Biochemist: The target is bacterial large ribosomal subunit protein bL17: MRHRKKTVKLGRTYSHREAMLKNMLTSLIQHETITTTETKAKALKSYADRVIHMAKNPDLATKRRLLKILKTRDAYNKLVNEIAPRYGDRKGGYTRIVKLGFRKGDGSPTAIVELVQ

The starting nanobody, numbered sequentially along its chain, is: QVQLQESGGGLVQPGGSLRLSCAASGFTFSSYIMGWVRQAPGEGREWVSAISSRRSRPYYADSVKGRFTIARDNVKNTLYLLMDSLKSDDTAVYYCARFTDASSDSNDHADYWGQGTQVTVSS

A model of the two together, with the target as the first chain:
Amino acid sequence: MRHRKKTVKLGRTYSHREAMLKNMLTSLIQHETITTTETKAKALKSYADRVIHMAKNPDLATKRRLLKILKTRDAYNKLVNEIAPRYGDRKGGYTRIVKLGFRKGDGSPTAIVELVQ
Amino acid sequence: QVQLQESGGGLVQPGGSLRLSCAASGFTFSSYIMGWVRQAPGEGREWVSAISSRRSRPYYADSVKGRFTIARDNVKNTLYLLMDSLKSDDTAVYYCARFTDASSDSNDHADYWGQGTQVTVSS
Repeated sequence: MRHRKKTVKLGRTYSHREAMLKNMLTSLIQHETITTTETKAKALKSYADRVIHMAKNPDLATKRRLLKILKTRDAYNKLVNEIAPRYGDRKGGYTRIVKLGFRKGDGSPTAIVELVQ
Repeated sequence: QVQLQESGGGLVQPGGSLRLSCAASGFTFSSYIMGWVRQAPGEGREWVSAISSRRSRPYYADSVKGRFTIARDNVKNTLYLLMDSLKSDDTAVYYCARFTDASSDSNDHADYWGQGTQVTVSS
């Protein structure tokens, strides 16, 4: 139905967007670098910086929140035990965006999001 | 002082293979996302492949996925592109490129490239 494909209820669009961001974040944590569109990269960078910041000194409540955000236990463990400790003195900017340019034929601008050294 | 020098291009038949190399100097190679950009006659530049600075994770444009393999050697400061199953559509000058962080003030995708190496796929 056109209505179901074109009409976006804010709750459903927000839920799909939130699920997409959580999936991309899980992949970013697992692989430390991903490729996506520039628009999605900007959203992911903002989300990932907040989540990595939360993981630097997590209390029990924060650990429970992170388990709801990260889609796999492996990604959660990597975030808390490996990635976040890298940034002990850093107060933000844990990710960066690198633009790759347009793909032939579709015109969508592509970018890499990766963890900062 | 940054230098990127491509080699390995040539004439090859459809279905054939080539291996491109890019020797890098004048910068900390391992700190940068590196990649390949190509330009066919009369066309704009097209991103082909990139490899991340961390974990050396490869990325490919859909047009080359499954046929091309990018790799880097951070000890030798060398970037590679193995091209298999070449098609006439792959005919282009291939440039080794160094990618930089996006900024609000820049539309540049890469800040340095080499002279390019010609790849011609023709029967």

Structural biologist: Nothing here is measured; the structures and all effects on binding are computed predictions.

Biochemist: The first step is I33V+D108S in the binder. Is that harmful or helpful?

Structural biologist: Helpful, by prediction, and this becomes the working design. In CDR1, I33 lies against target V98, I112 and E114. The shorter valine keeps the two hydrophobic partners and lets go of the glutamate. Position 108, in CDR3, loses a negative charge but has no steady target contact before or after. Since the changes come together, neither can take the credit alone.

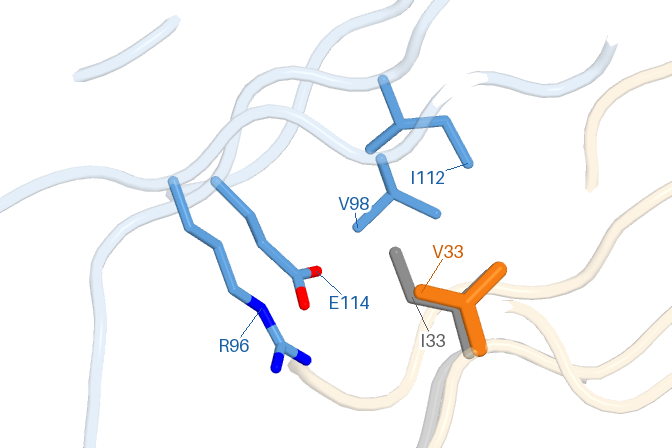
I33V is shown near target V98, I112 and E114, with the old side chain gray, the new one orange and target residues blue. The close-ups each come from a single predicted structure, whose polar contacts are dashed; the discussion ignores those that don't recur across predictions.

Biochemist: Could R55G+Y59K give the binder a tighter hold on the target?

Structural biologist: No, the predicted hold is far looser, so both are dropped. In CDR2, R55 forms a salt bridge with target E32, while Y59 hydrogen-bonds to the backbone of target T33 and I34 and rests against I34, T35 and I112. Glycine cannot make that bridge, and lysine lacks the ring and hydroxyl. The variant cannot be placed reliably on the target, so its contacts are unknown.

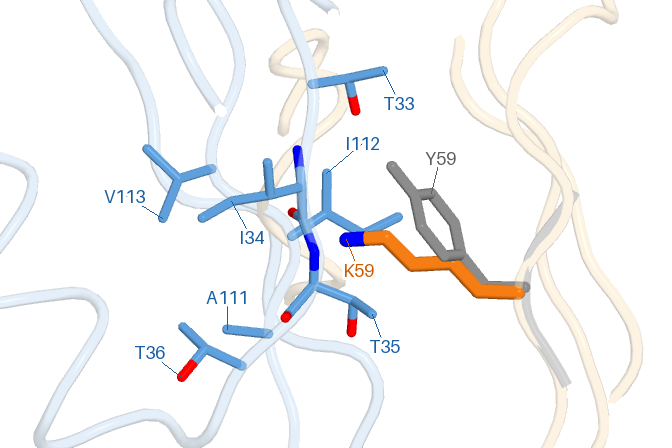
Y59K is laid onto the earlier design's pose, beside target T33, I34, T35 and I112.

Biochemist: How would you classify R54V for affinity: enhancing, neutral or detrimental?

Structural biologist: Enhancing, as modelled, and it is carried forward. This CDR2 arginine pairs with target E32 but also sits near the positive target R86. Valine instead nestles against target E32 and Q117, and binder D101 gains a salt bridge with target R96. Relief from charge repulsion, along with the new bridge, may outweigh the lost pairing.

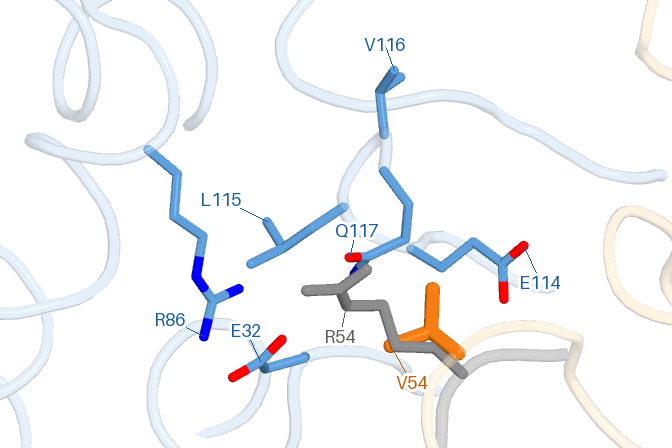
R54V is shown with target E32, R86, E114 and Q117.

Biochemist: Does R57H help or harm?

Structural biologist: It is predicted to harm, so R57 stays. This CDR2 arginine lies along target H31 and T33 and hydrogen-bonds to the T33 backbone. Histidine still touches T33 but loses the other interactions, probably for lack of reach. The salt bridge from binder D62 to target R103 also disappears.

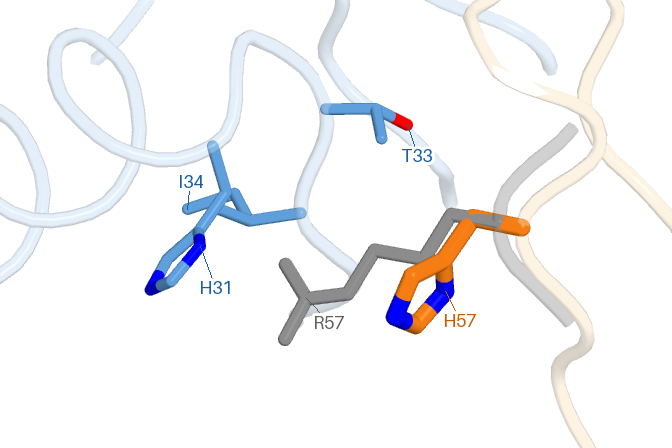
R57H is shown beside target H31, T33 and I34.

Biochemist: Might S52A tighten the hold?

Structural biologist: No, the computed hold stays similar, and serine is kept. Either residue at this CDR2 position sits against target T33. Binder Y59 gains some packing with that threonine, while binder V54 loses touch with target Q117. The serine hydroxyl seems dispensable when the replacement is also small.

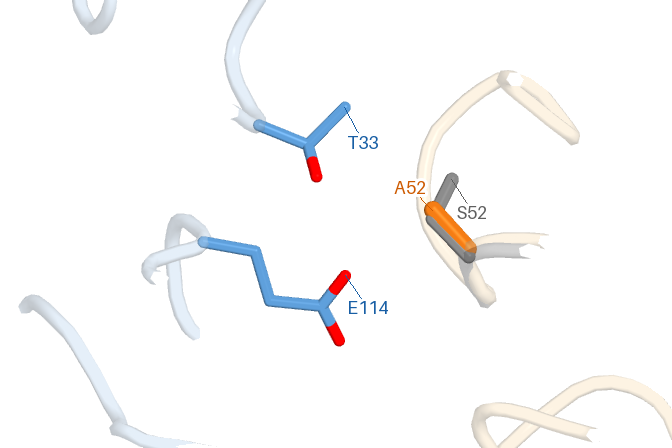
S52A is shown with target T33 and E114.

Biochemist: Is S31Q enhancing, neutral or detrimental?

Structural biologist: Neutral in the prediction, and it is not adopted. This CDR1 residue hydrogen-bonds to target R96 through its own backbone, which glutamine does too. That probably explains why the side chain matters little. Elsewhere, binder R55 adds contact with target E32, without evident benefit.

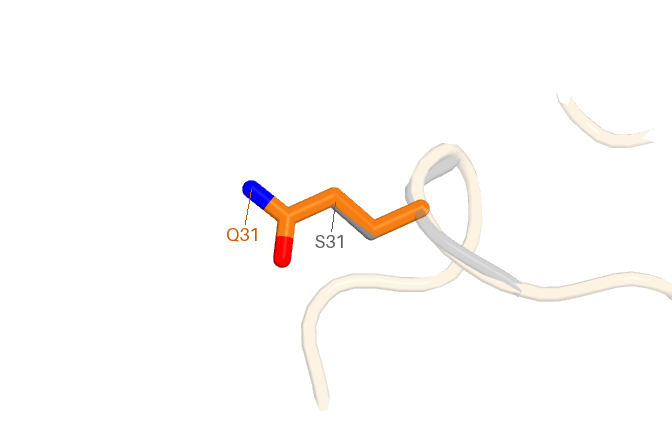
S31Q is shown with no target residue close enough to be drawn.

Biochemist: Is Y59Q harmful or helpful?

Structural biologist: Very harmful, the model suggests, so tyrosine remains. Y59 hydrogen-bonds to the side chain of target T33 and the backbone of T33 and I34, while fitting against I34, T35 and I112. Glutamine offers only a hydrogen bond to target T35. Binder R57 also loses its backbone bond and D101 its salt bridge, and new contacts from binder S103 to target K45 and I97 do not compensate. The rigid ring plausibly does double duty, covering the target's strands while positioning a polar group.

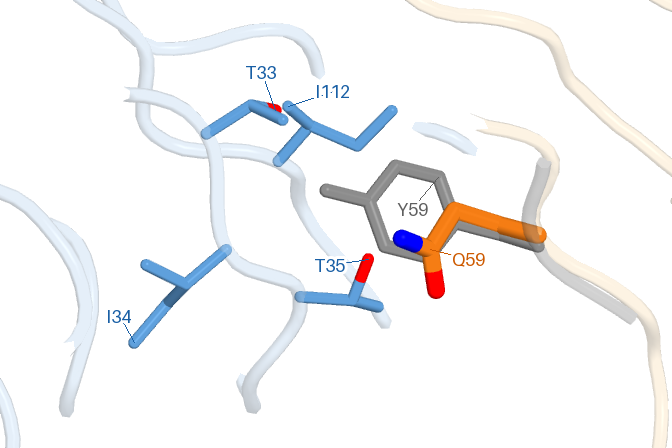
Y59Q is shown against target T33, I34, T35 and I112.

Biochemist: Could R57L strengthen the grip?

Structural biologist: No, a looser grip is expected, and the working design stands. Like histidine, leucine keeps contact with target T33 but loses H31 and the backbone hydrogen bond. The salt bridges from binder R55 to target E32 and from binder D101 to target R96 go as well. Both replacements suggest that this spot suits arginine's long reach and hydrogen-bonding tip.

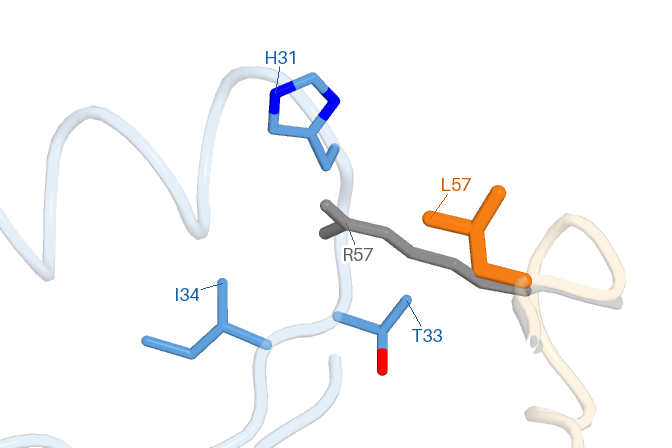
R57L is shown near target H31, T33 and I34.

Biochemist: Where does A50I fall: enhancing, neutral or detrimental?

Structural biologist: Strongly detrimental to predicted affinity, so it is set aside. A50, in CDR2, meets target L100 with just a methyl group. With isoleucine, no dependable binding arrangement emerges. A larger hydrophobic residue might seem a good partner for leucine, but there is probably no room for it.

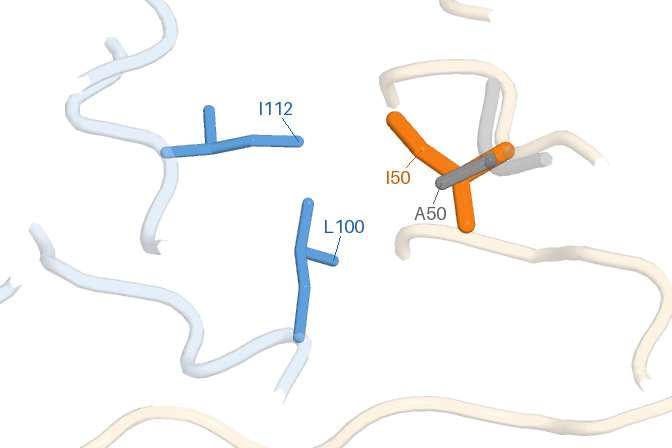
A50I is shown with target L100 and I112.

Biochemist: Would F99W harm or help?

Structural biologist: Neither, by prediction, and phenylalanine stays. Both rings at this CDR3 position cover target V98 and L100. Tryptophan adds a hydrogen bond to the backbone of target K99, and binder E46 gains one to the backbone of target K104, but binder S31 loses its bond to target R96. The gains and losses may offset each other.

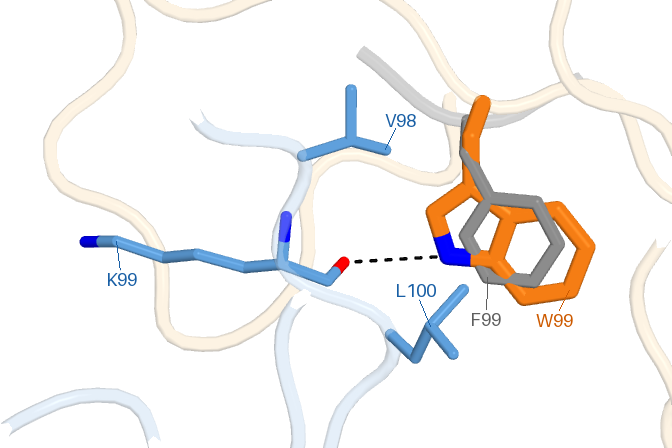
F99W is shown beside target V98, K99 and L100.

Biochemist: Does S52H give a tighter hold?

Structural biologist: No, the modelled hold is much looser, and the change is discarded. Serine sits against target T33, whereas the histidine variant finds no convincing position on the target. Since alanine is tolerated here, the likely problem is the bulk of the ring.

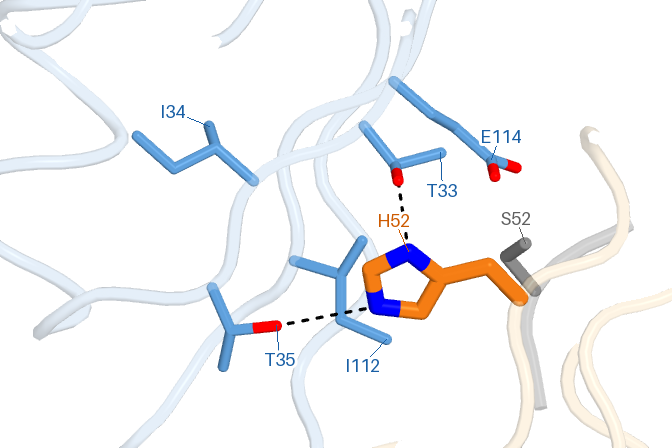
S52H is shown among target T33, I34, T35, I112 and E114.

Biochemist: How would you classify the effect of H109Y?

Structural biologist: Neutral, as computed, so it is not carried forward. In CDR3, histidine lies along target K99, L100 and G101, and tyrosine touches the same residues. Exchanging one ring for another appears to offer nothing new.

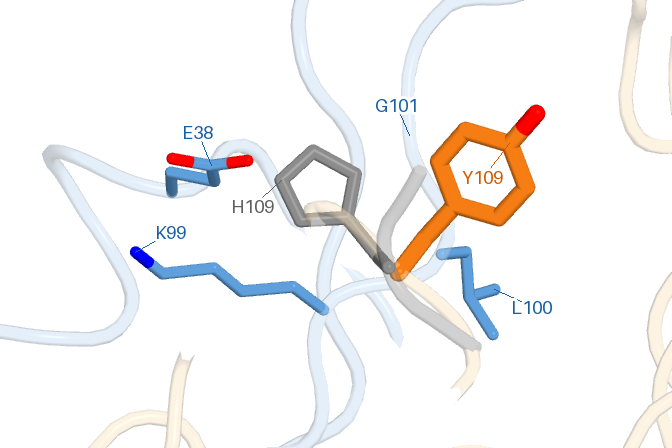
H109Y is shown with target E38, K99, L100 and G101.

Biochemist: Is R55L+F99Y helpful or harmful?

Structural biologist: Harmful in the model, and neither is kept. R55 forms salt bridges with target E32 and E82, despite the nearby positive K78 and R86; leucine only grazes target H31 and E32. Y99 preserves the ring contacts and adds a hydrogen bond to the backbone of target L100. Among other shifts, binder R57 loses its backbone bond and D101 its salt bridge. The missing charge pairs are a plausible cause, but neither change is tested alone.

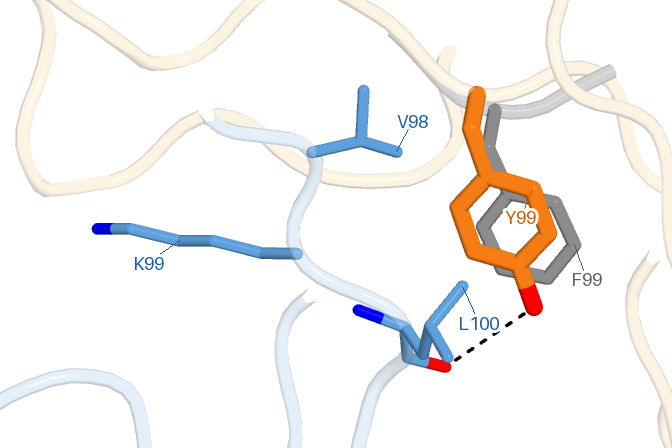
F99Y is shown near target V98, K99 and L100.

Biochemist: Could A50K make the binder hold on more tightly?

Structural biologist: No, a far weaker hold is predicted, so alanine remains. Alanine fits against target L100, while the lysine variant yields no trustworthy complex to inspect. Together with isoleucine, this points to a tight space, and burying a charge beside leucine could add to the cost.

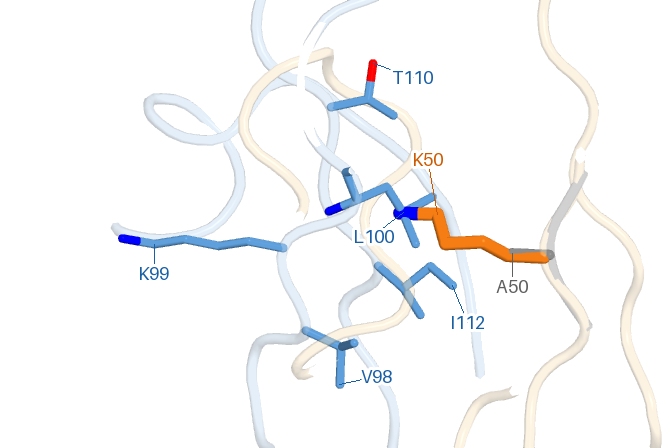
A50K is laid onto the earlier design's pose, near target V98, L100, T110 and I112.

Biochemist: Is H109G enhancing, neutral or detrimental for affinity?

Structural biologist: Enhancing, by prediction, and it joins the working design. The histidine's contacts with target K99, L100 and G101 give way to a backbone-to-backbone hydrogen bond with K99. Glycine, flexible and without a side chain, may let CDR3 approach in a way that neither histidine nor tyrosine allows. The gain comes even though binder D62 loses its salt bridge with target R103, and binder A102 its contact with target I97.

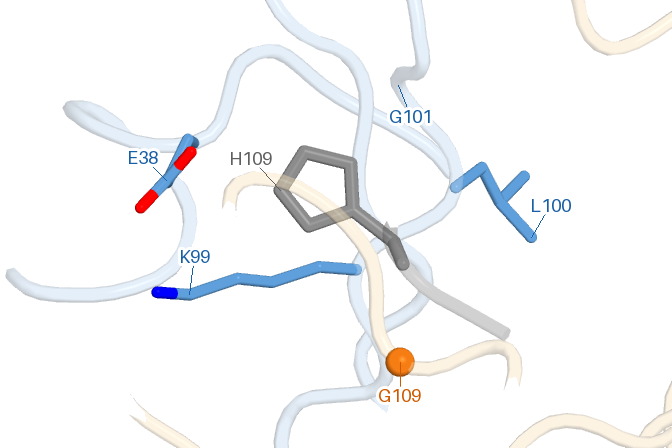
H109G is shown beside target E38, K99, L100 and G101.

Biochemist: Does S52H+F99E harm or help?

Structural biologist: It harms predicted binding severely, and both are dropped. S52 normally meets target T33, and F99 covers target V98 and L100, but this variant has no reliable placement. Glutamate looks ill suited to that hydrophobic patch. However, S52H is already very damaging alone, so the effect of F99E cannot be separated out.

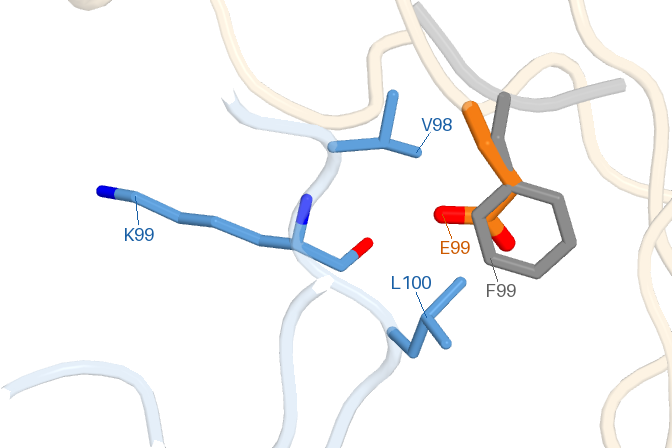
F99E is shown with target V98, K99 and L100.

Biochemist: Might S108T give a firmer hold?

Structural biologist: No, the expected hold is about the same, and serine stays. In the working design, S108 now touches target F102. Threonine keeps that contact and adds a hydrogen bond to the backbone of target G101. The contacts do not explain why this brings no benefit.

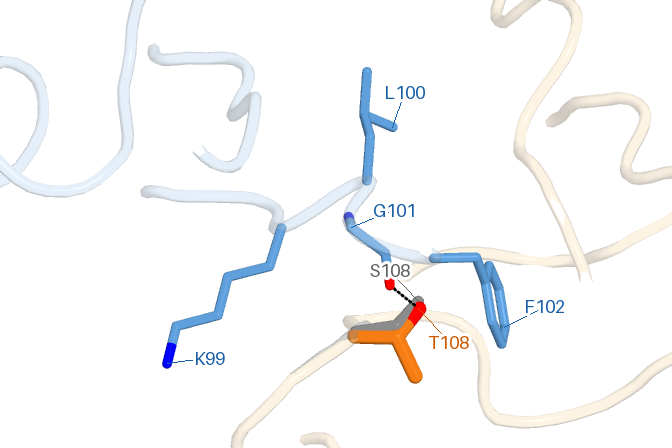
S108T is shown near target L100, G101 and F102.

Biochemist: How would you classify V33I+T100V?

Structural biologist: Detrimental to computed affinity, so neither is adopted. Restoring isoleucine brings back its contact with target E114, alongside V98 and I112. In CDR3, T100 only brushes target V98, and valine only brushes V98 and K99. Binder V54 loses packing with target E114, as does binder D101 with target R96. This agrees with the first step in suggesting valine at 33, though both comparisons include a second change.

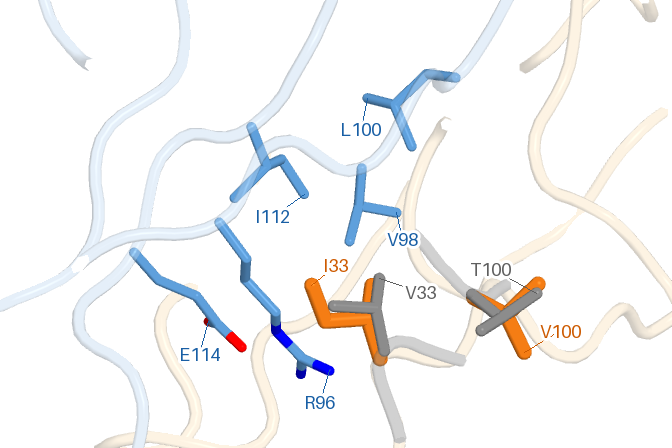
V33I+T100V is shown with target R96, V98, L100, I112 and E114.

Biochemist: Which design comes out best overall?

Structural biologist: The one carrying I33V+R54V+D108S+H109G. It is predicted to bind far better than the start, with a confidently modelled interface: QVQLQESGGGLVQPGGSLRLSCAASGFTFSSYVMGWVRQAPGEGREWVSAISSVRSRPYYADSVKGRFTIARDNVKNTLYLLMDSLKSDDTAVYYCARFTDASSDSNSGADYWGQGTQVTVSS

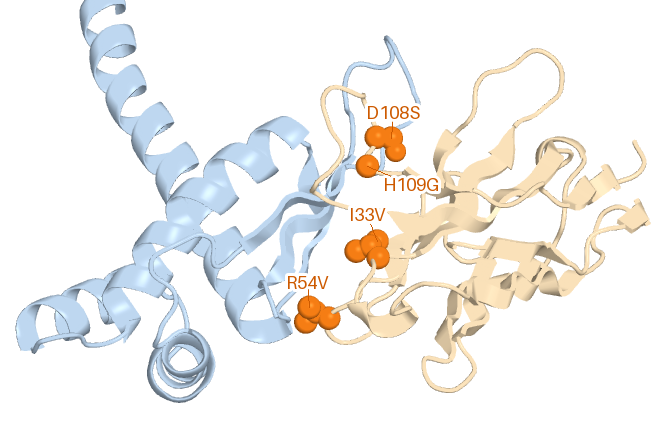
The whole final complex is shown with the target pale blue, the binder pale orange and the side chains that differ from the start as orange spheres.

Biochemist: So what does this target want from a binder?

Structural biologist: The predictions favor a close fit over the target's strands, around T33 to T35, R96 to K99 and I112 to E114, extending onto the loop at L100. In the binder's CDR2, they favor tyrosine at 59 and arginine at 57, both combining packing with hydrogen bonds to the target backbone. Arginine at 55 probably helps by pairing with target E32, while position 54 does better with uncharged valine. Positions 50 and 52 appear to need small side chains: alanine at 50, and serine or alanine at 52.

In CDR3, they favor an aromatic ring at 99 over target V98 and L100, and glycine at 109, whose backbone pairs with target K99. Valine at binder 33 is a more tentative preference, and binder 31 and 108 tolerate the polar alternatives tried. They argue against adding bulk at 50 or 52, replacing Y59, shortening R57, or assuming that an extra hydrogen bond will by itself improve binding.